A nanobody against an ABM domain-containing protein from Venturiales

The target is an ABM domain-containing protein from the fungal order Venturiales, shown here as what may be a single domain.

Target sequence: MAETEAVTLIAILSPKPGKKERVIELMKKIVDGVIANEMGALQYEMFEDINTQEICFVEKYADGAAQKLHENTAYFTESIGALVKEDLLSKDYELRFLKTTAGFHVRS

The binder is a nanobody of 115 residues.

Starting sequence: QVQLVESGGALVQPGGSLRLSCAASGFDDDPTNQRWYRQAPGKEREWVAGMIVTIGIPSYEDSVKGRFTISRDDARNTVYLQMNSLKPEDTAVYYCNVIYRGQYWGQGTQVTVSS

Modelled complex:
Amino acid sequence: MAETEAVTLIAILSPKPGKKERVIELMKKIVDGVIANEMGALQYEMFEDINTQEICFVEKYADGAAQKLHENTAYFTESIGALVKEDLLSKDYELRFLKTTAGFHVRS
Amino acid sequence: QVQLVESGGALVQPGGSLRLSCAASGFDDDPTNQRWYRQAPGKEREWVAGMIVTIGIPSYEDSVKGRFTISRDDARNTVYLQMNSLKPEDTAVYYCNVIYRGQYWGQGTQVTVSS
């Protein structure tokens, strides 16, 4: 029941000084994997915060099973593993799970 | 319902050691992250250590590297924080945090490092 509902979240990564481009490089590998393999990922966009240089993701999955599958892919675990082993972030990444209350995604 | 209970906080002298525990219950499947935070009086809560469950690789805030070790006992659904070479600056309430389709916090356990 809860796993049949869409899952929307924002992720925020805070690169250490001089590490932003390496973080982007690793995260692009995940993005490429999601594009190629995850039909249940309805939105998966990586952004740079213009002011803070933080890396932000907007993610939407068809359901909880799709989101769980994402966390278990080889490209997710490999790139996140590298991110942790190389000590690229100044603090643990943030995840905010969201529920839509108003608005639209794409104007039609 | 998700519950997190920390234990192990105590008063210790500088250079001493403590092990904190976080017992978790109420999860239907594995959480995404398990973490430790701390909050000193008058300061914001700060991240100390964490582990992404599917990866199992620990990460640490720079000031605690080499002194603190996070570990997990899957059979008991319990997360530990081994704290060695404690300093007065480590004095804080330590909180267990879990990401599981949201964030959950324990009540905290007090660690005091003082002569």

The site on the target spans a helical stretch from Gly64 to Lys85, strand residues including Leu95 and Phe97, and loop residues such as Glu3, Asp92 and Tyr93. Numbering is sequential along each chain rather than by antibody convention. All structures and effects on binding are computed, not measured. Edits are always to the binder, and each mutant is made from and compared with the best design so far, called the reference.

1. D28S+I57L changes Asp28 in CDR1, which has no lasting target contact, and Ile57 in CDR2, which rests against the target's Val84 and Lys85. The pair is predicted to strengthen binding and becomes the reference. Ser28 also makes no lasting contact, while Leu57 lies against Lys85. The contacts do not explain the gain, and neither edit can be credited alone.

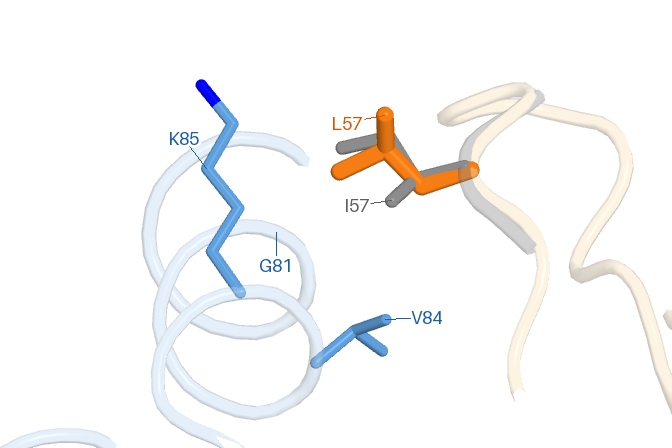
I57L beside target Gly81, Val84 and Lys85, with the old side chain gray, the new one orange and target residues blue. Here and below, any dashes link polar atoms that lie close in one sampled model; the description keeps to bonds found in a majority of the models.

2. D29R reverses the charge of a CDR1 aspartate that grazes the target's Lys68. The result is a predicted loss, so Asp29 stays. Arg29 forms a salt bridge with target Glu3 and a hydrogen bond to the Gly64 backbone, but also presses against Lys68. Repulsion between these positive side chains may outweigh the new bonds.

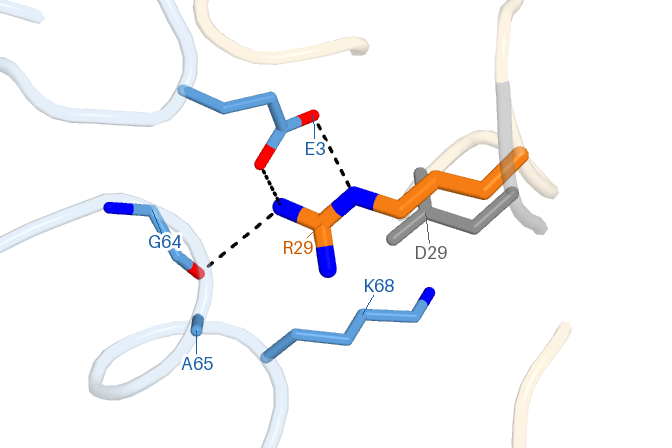
D29R with target Glu3, Gly64 and Lys68.

3. Q103N shortens a CDR3 glutamine that only brushes the target's Leu95. This mutant is superior by the score and is carried forward. Asn103 makes a hydrogen bond to the Leu95 backbone, probably because the shorter side chain places its amide at a suitable distance from the strand.

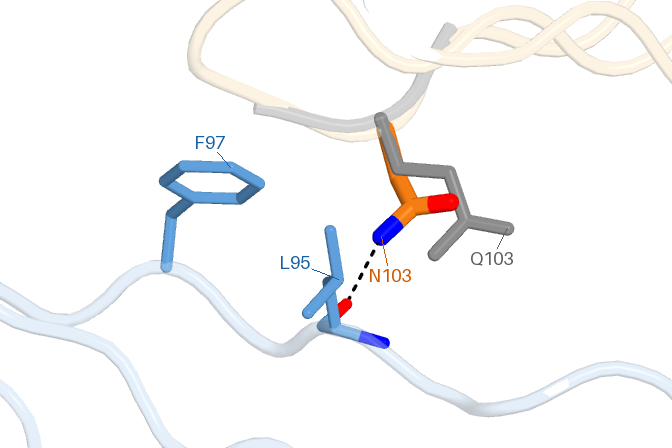
Q103N with target Leu95 and Phe97.

4. R35I replaces the CDR1 arginine that forms a salt bridge with target Asp92 and a hydrogen bond to the backbone of target Tyr93. The mutant is a far poorer predicted binder and is dropped. No reliable bound arrangement emerges. Isoleucine can supply neither interaction, which suggests that Arg35 anchors the complex.

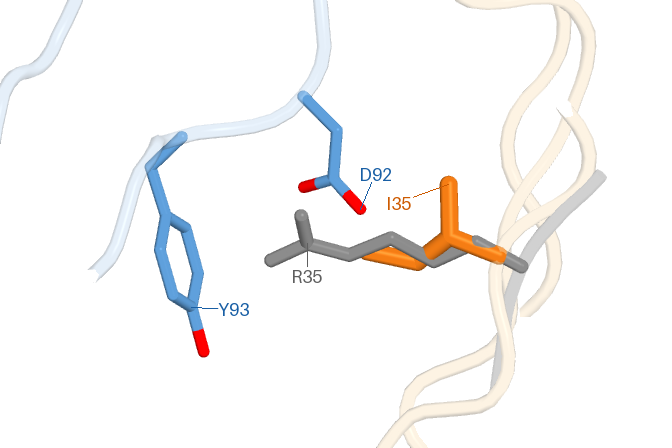
R35I overlaid on the reference pose, with target Asp92 and Tyr93.

5. N103M puts methionine in place of the asparagine bonded to the target's Leu95 backbone. A large predicted loss follows, and Asn103 is retained. Met103 only skims Leu95, and the binder's Ile52 and Ile55 lose contact with target Tyr93 and Ile80, respectively, although contacts form elsewhere. Methionine has no side-chain hydrogen bond donor, which probably accounts for part of the cost.

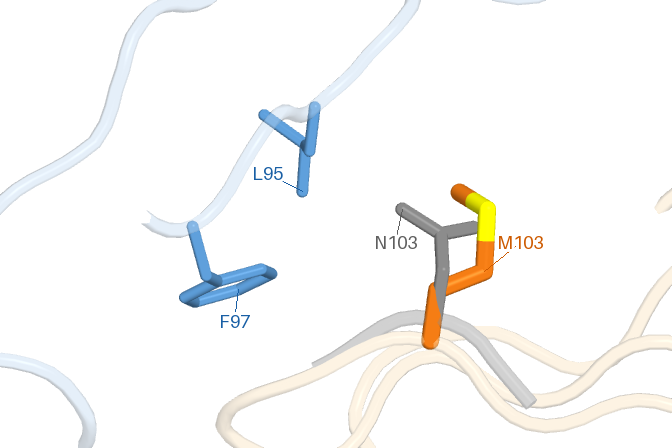
N103M with target Leu95 and Phe97.

6. P31E changes a CDR1 proline in slight contact with target Lys68. It is predicted to weaken binding greatly, and the reference stands. The mutant has no dependable pose. So slight a contact does not explain this, but proline restricts the backbone and may hold CDR1 in a shape that fits the site.

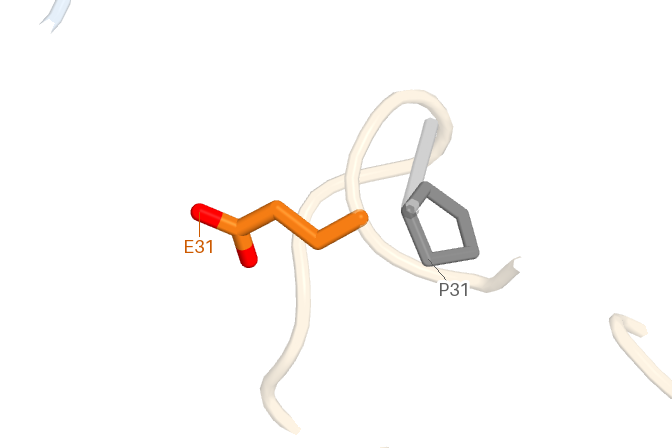
P31E overlaid on the reference pose, with no target residue near enough to draw.

7. I99K introduces a charge in CDR3, where isoleucine sits against the target's Phe97. The mutant is inferior by the score and is set aside. Lys99 lies against target Leu95 instead, while the binder's Asp30 and Thr32 lose their bonds to target Lys68 and Glu71. A charged side chain seems ill suited to this hydrophobic patch.

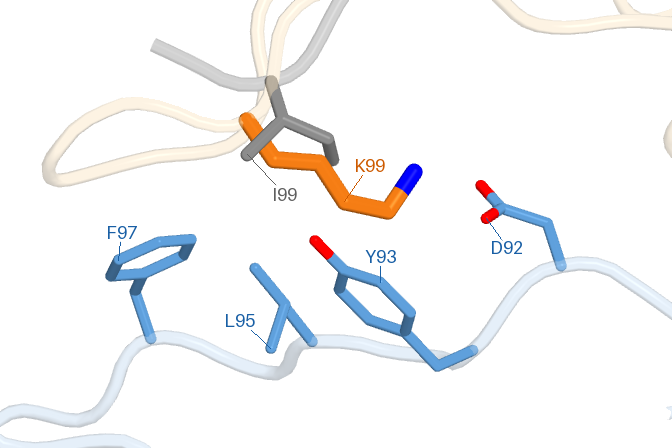
I99K with target Tyr93, Leu95 and Phe97.

8. D29A+T54G+I99R+G102Y alters all three CDRs. Asp29 grazes target Lys68, Thr54 brushes target Glu71, Asn72 and Thr77, and Ile99 and Gly102 meet target Phe97, the glycine only faintly. Together the edits are predicted to weaken binding, and none is kept. Arg99 bonds to the target's Tyr93 backbone and lies along Tyr93, Leu95 and Phe97, while the other new residues touch little or nothing. The pose shifts and the binder's Arg35 loses its own bond to Tyr93. Competition between the arginines is plausible, but no edit is isolated.

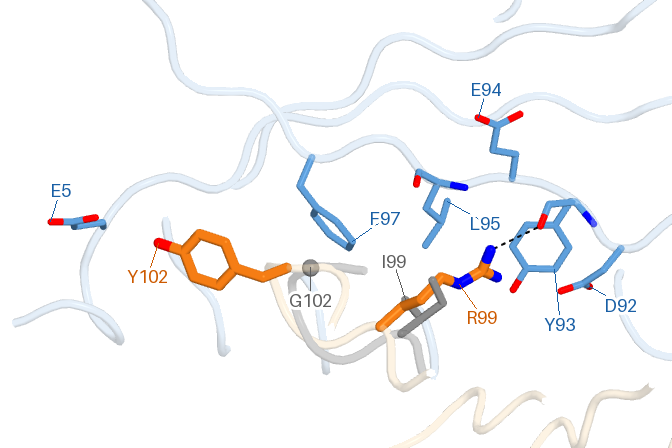
I99R and G102Y with target Tyr93, Leu95 and Phe97.

9. R101L replaces a CDR3 arginine that forms a salt bridge with target Glu3. The mutant is a better predicted binder and takes over as the reference. Leu101 nestles against the target's Gly64, Gln67 and Lys68, and the binder's Thr32 gains a hydrogen bond to Lys68, though some CDR2 packing is lost. Covering the helix with an uncharged side chain apparently matters more than the salt bridge.

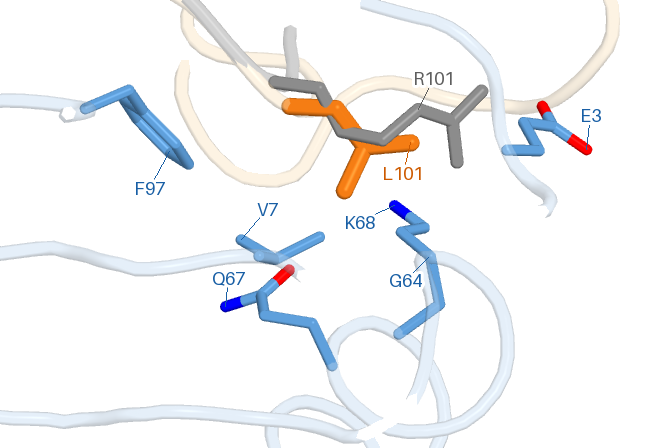
R101L with target Glu3, Gly64, Gln67 and Lys68.

10. T32H enlarges the CDR1 threonine that makes hydrogen bonds to target Lys68 and Glu71. The score is essentially unchanged, so Thr32 remains. His32 rests against target Glu71 and Phe76 and bonds to Tyr93, but the threonine's bonds disappear, as does the backbone bond from binder Asp30 to Lys68. The exchanges appear to cancel.

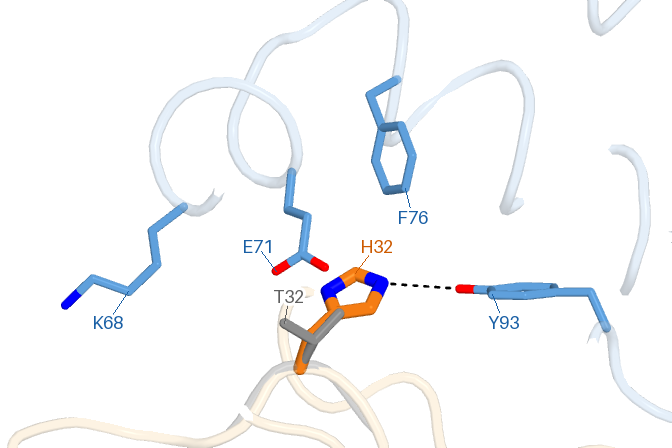
T32H with target Lys68, Glu71, Phe76 and Tyr93.

11. G50H+T54L+I99T+N103F edits CDR2 and CDR3. Gly50 lightly touches target Asp92, Thr54 skims target Asn72 and Thr77, Ile99 covers target Leu95 and Phe97, and Asn103 bonds to the Leu95 backbone. This combination is far inferior by the score and is discarded. His50 bonds to Asp92, Leu54 packs more closely, and Phe103 covers Leu95 and Phe97, while Thr99 keeps only Phe97. However, the hydrogen bonds from binder positions 35 and 103 to the target backbone vanish. The added packing may not repay them, though the blame cannot be divided.

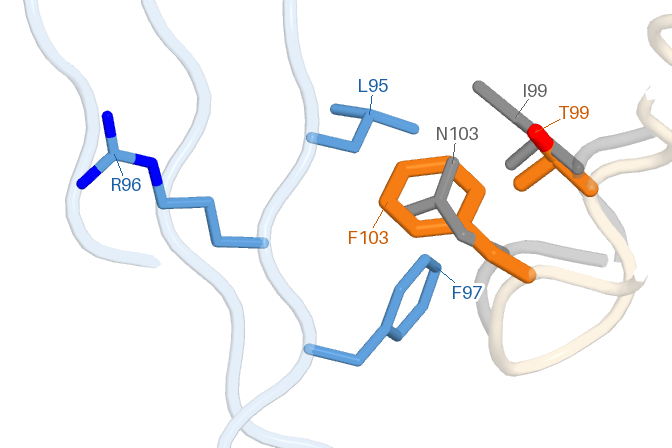
N103F and I99T with target Leu95, Arg96 and Phe97.

12. D29G+D30E+T32S+T54V changes residues near the target's helices. Asp29 has no lasting contact, Asp30 bonds through its backbone to target Lys68, Thr32 bonds to Lys68 and Glu71, and Thr54 brushes target Asn72 and Thr77. The set yields a predicted gain, and all four edits enter the reference. Glu30 and Ser32 preserve the hydrogen bonds, Gly29 and Val54 contribute little or no contact, and the binder's framework Trp47 gains a hydrogen bond to target Asp92. The contacts point to no single cause.

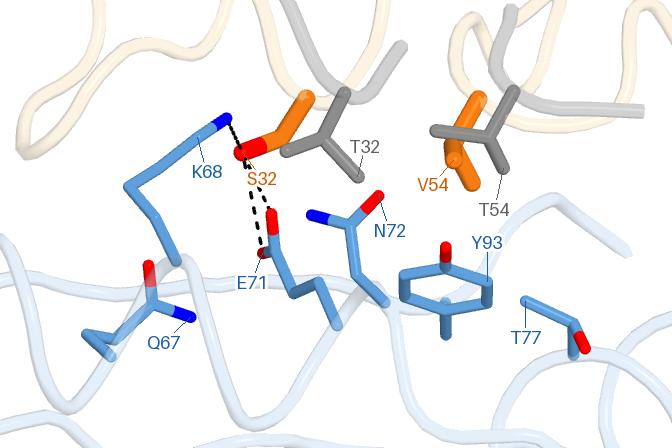
T32S and T54V with target Lys68, Glu71, Asn72 and Thr77.

13. S28K+L101F+G102W+N103I adds bulk, mostly in CDR3. Ser28 grazes target Glu3, Leu101 lies against target Glu3, Gly64 and Gln67, Gly102 skims target Phe97, and Asn103 bonds to the target's Leu95 backbone. The mutant is a much poorer predicted binder and is not adopted. Lys28 still only grazes Glu3, Phe101 contacts Glu3, Gly64 and Lys68, and Trp102 and Ile103 both meet Phe97. Losing the asparagine's bond is a plausible contributor, as with N103M.

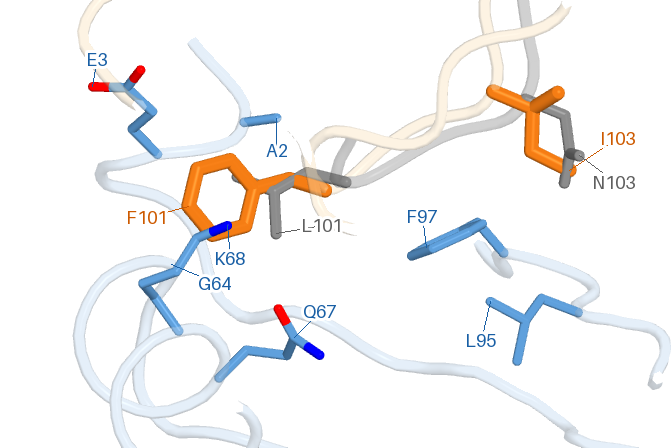
L101F and N103I with target Glu3, Gly64, Lys68, Leu95 and Phe97.

14. L101G removes the side chain lying against the target's Glu3, Gly64 and Gln67. The edit is predicted to weaken binding, so Leu101 stays. Gly101 makes only a glancing contact with target Phe97, and the bonds from binder Ser32 and Trp47 to target Lys68 and Asp92 are lost. This suggests that leucine helps by filling space, beyond merely removing arginine's charge.

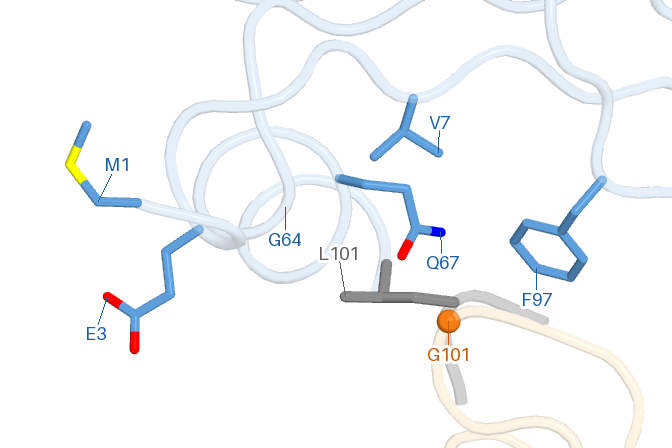
L101G with target Glu3, Gly64, Gln67 and Phe97.

15. L101F on its own puts an aromatic ring where leucine meets target Glu3, Gly64 and Gln67. Predicted binding is about the same, and the reference keeps leucine. Phe101 spreads over the target's Ala2, Val7, Gly64, Gln67 and Lys68. Either hydrophobic side chain seems sufficient, so this edit alone is unlikely to explain the loss in mutant 13.

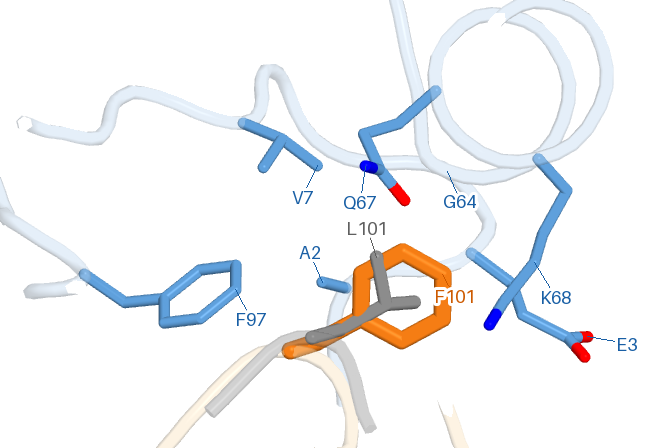
L101F with target Ala2, Val7, Gly64, Gln67 and Lys68.

16. N103D swaps the amide bonded to the target's Leu95 backbone for a similarly sized carboxylate. The outcome is a predicted loss, leaving Asn103 in place. Asp103 only brushes target Phe97, and binder Ile99 loses contact with Leu95. Charged aspartate cannot donate a side-chain hydrogen bond, so size alone seems insufficient here.

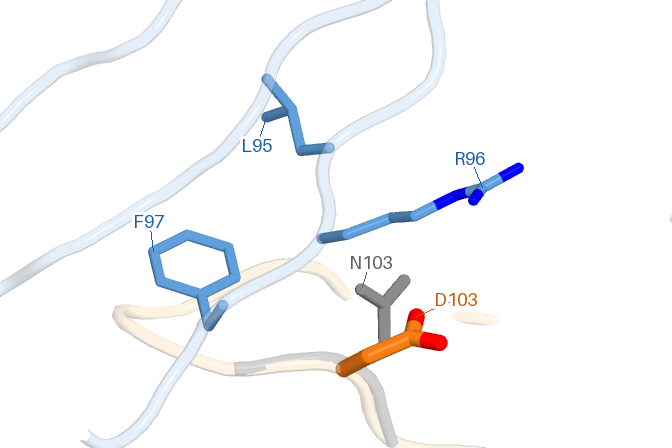
N103D with target Leu95, Arg96 and Phe97.

17. E30D restores the original aspartate where glutamate bonds through its backbone to target Lys68. The mutant is level with the reference by the score, and Glu30 is kept. Asp30 makes the same backbone bond, which probably explains why side-chain length matters little.

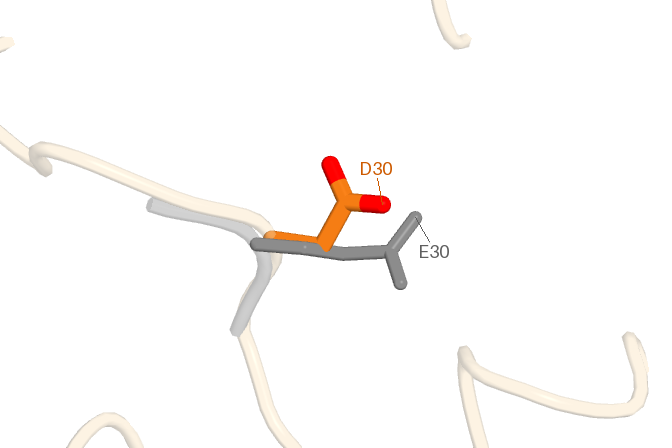
E30D, with no target residue near enough to draw.

The best design overall is mutant 12, carrying D28S+D29G+D30E+T32S+T54V+I57L+R101L+Q103N. It is a far better predicted binder than the start, with a confidently modelled interface.

Final sequence: QVQLVESGGALVQPGGSLRLSCAASGFSGEPSNQRWYRQAPGKEREWVAGMIVVIGLPSYEDSVKGRFTISRDDARNTVYLQMNSLKPEDTAVYYCNVIYLGNYWGQGTQVTVSS

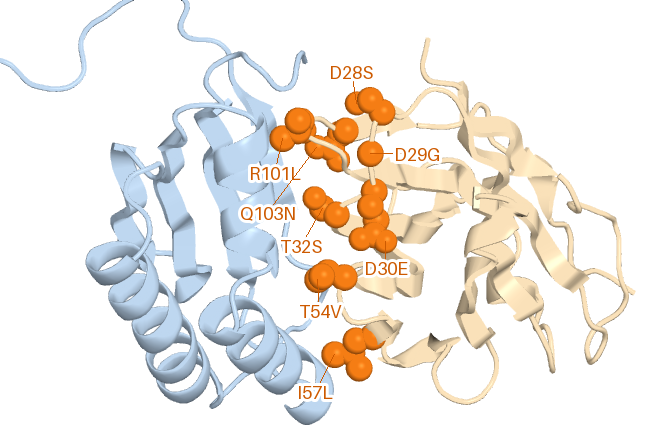
The final complex, with the target pale blue, the binder pale orange and side chains that differ from the start as orange spheres.

The predictions favor a binder with well-placed hydrogen bond donors facing the target's backbone: Arg35 at target Tyr93, also pairing with Asp92, and Asn103 at target Leu95. They favor hydrophobic side chains nearby, with isoleucine at 99 over target Leu95 and Phe97, and leucine or phenylalanine at 101 against target Gly64 and Gln67. In CDR1, they favor keeping Pro31, while binder position 30 accepts either acidic residue and position 32 accepts serine, threonine or histidine near target Glu71. The binder's Ile52, Ile55 and Leu57 cover the target helix from Thr77 to Lys85, though their individual worth is untested.

The predictions argue against arginine at binder position 29, lysine at 99, arginine or glycine at 101, and giving up the hydrogen bonds at 35 or 103 for hydrophobic bulk.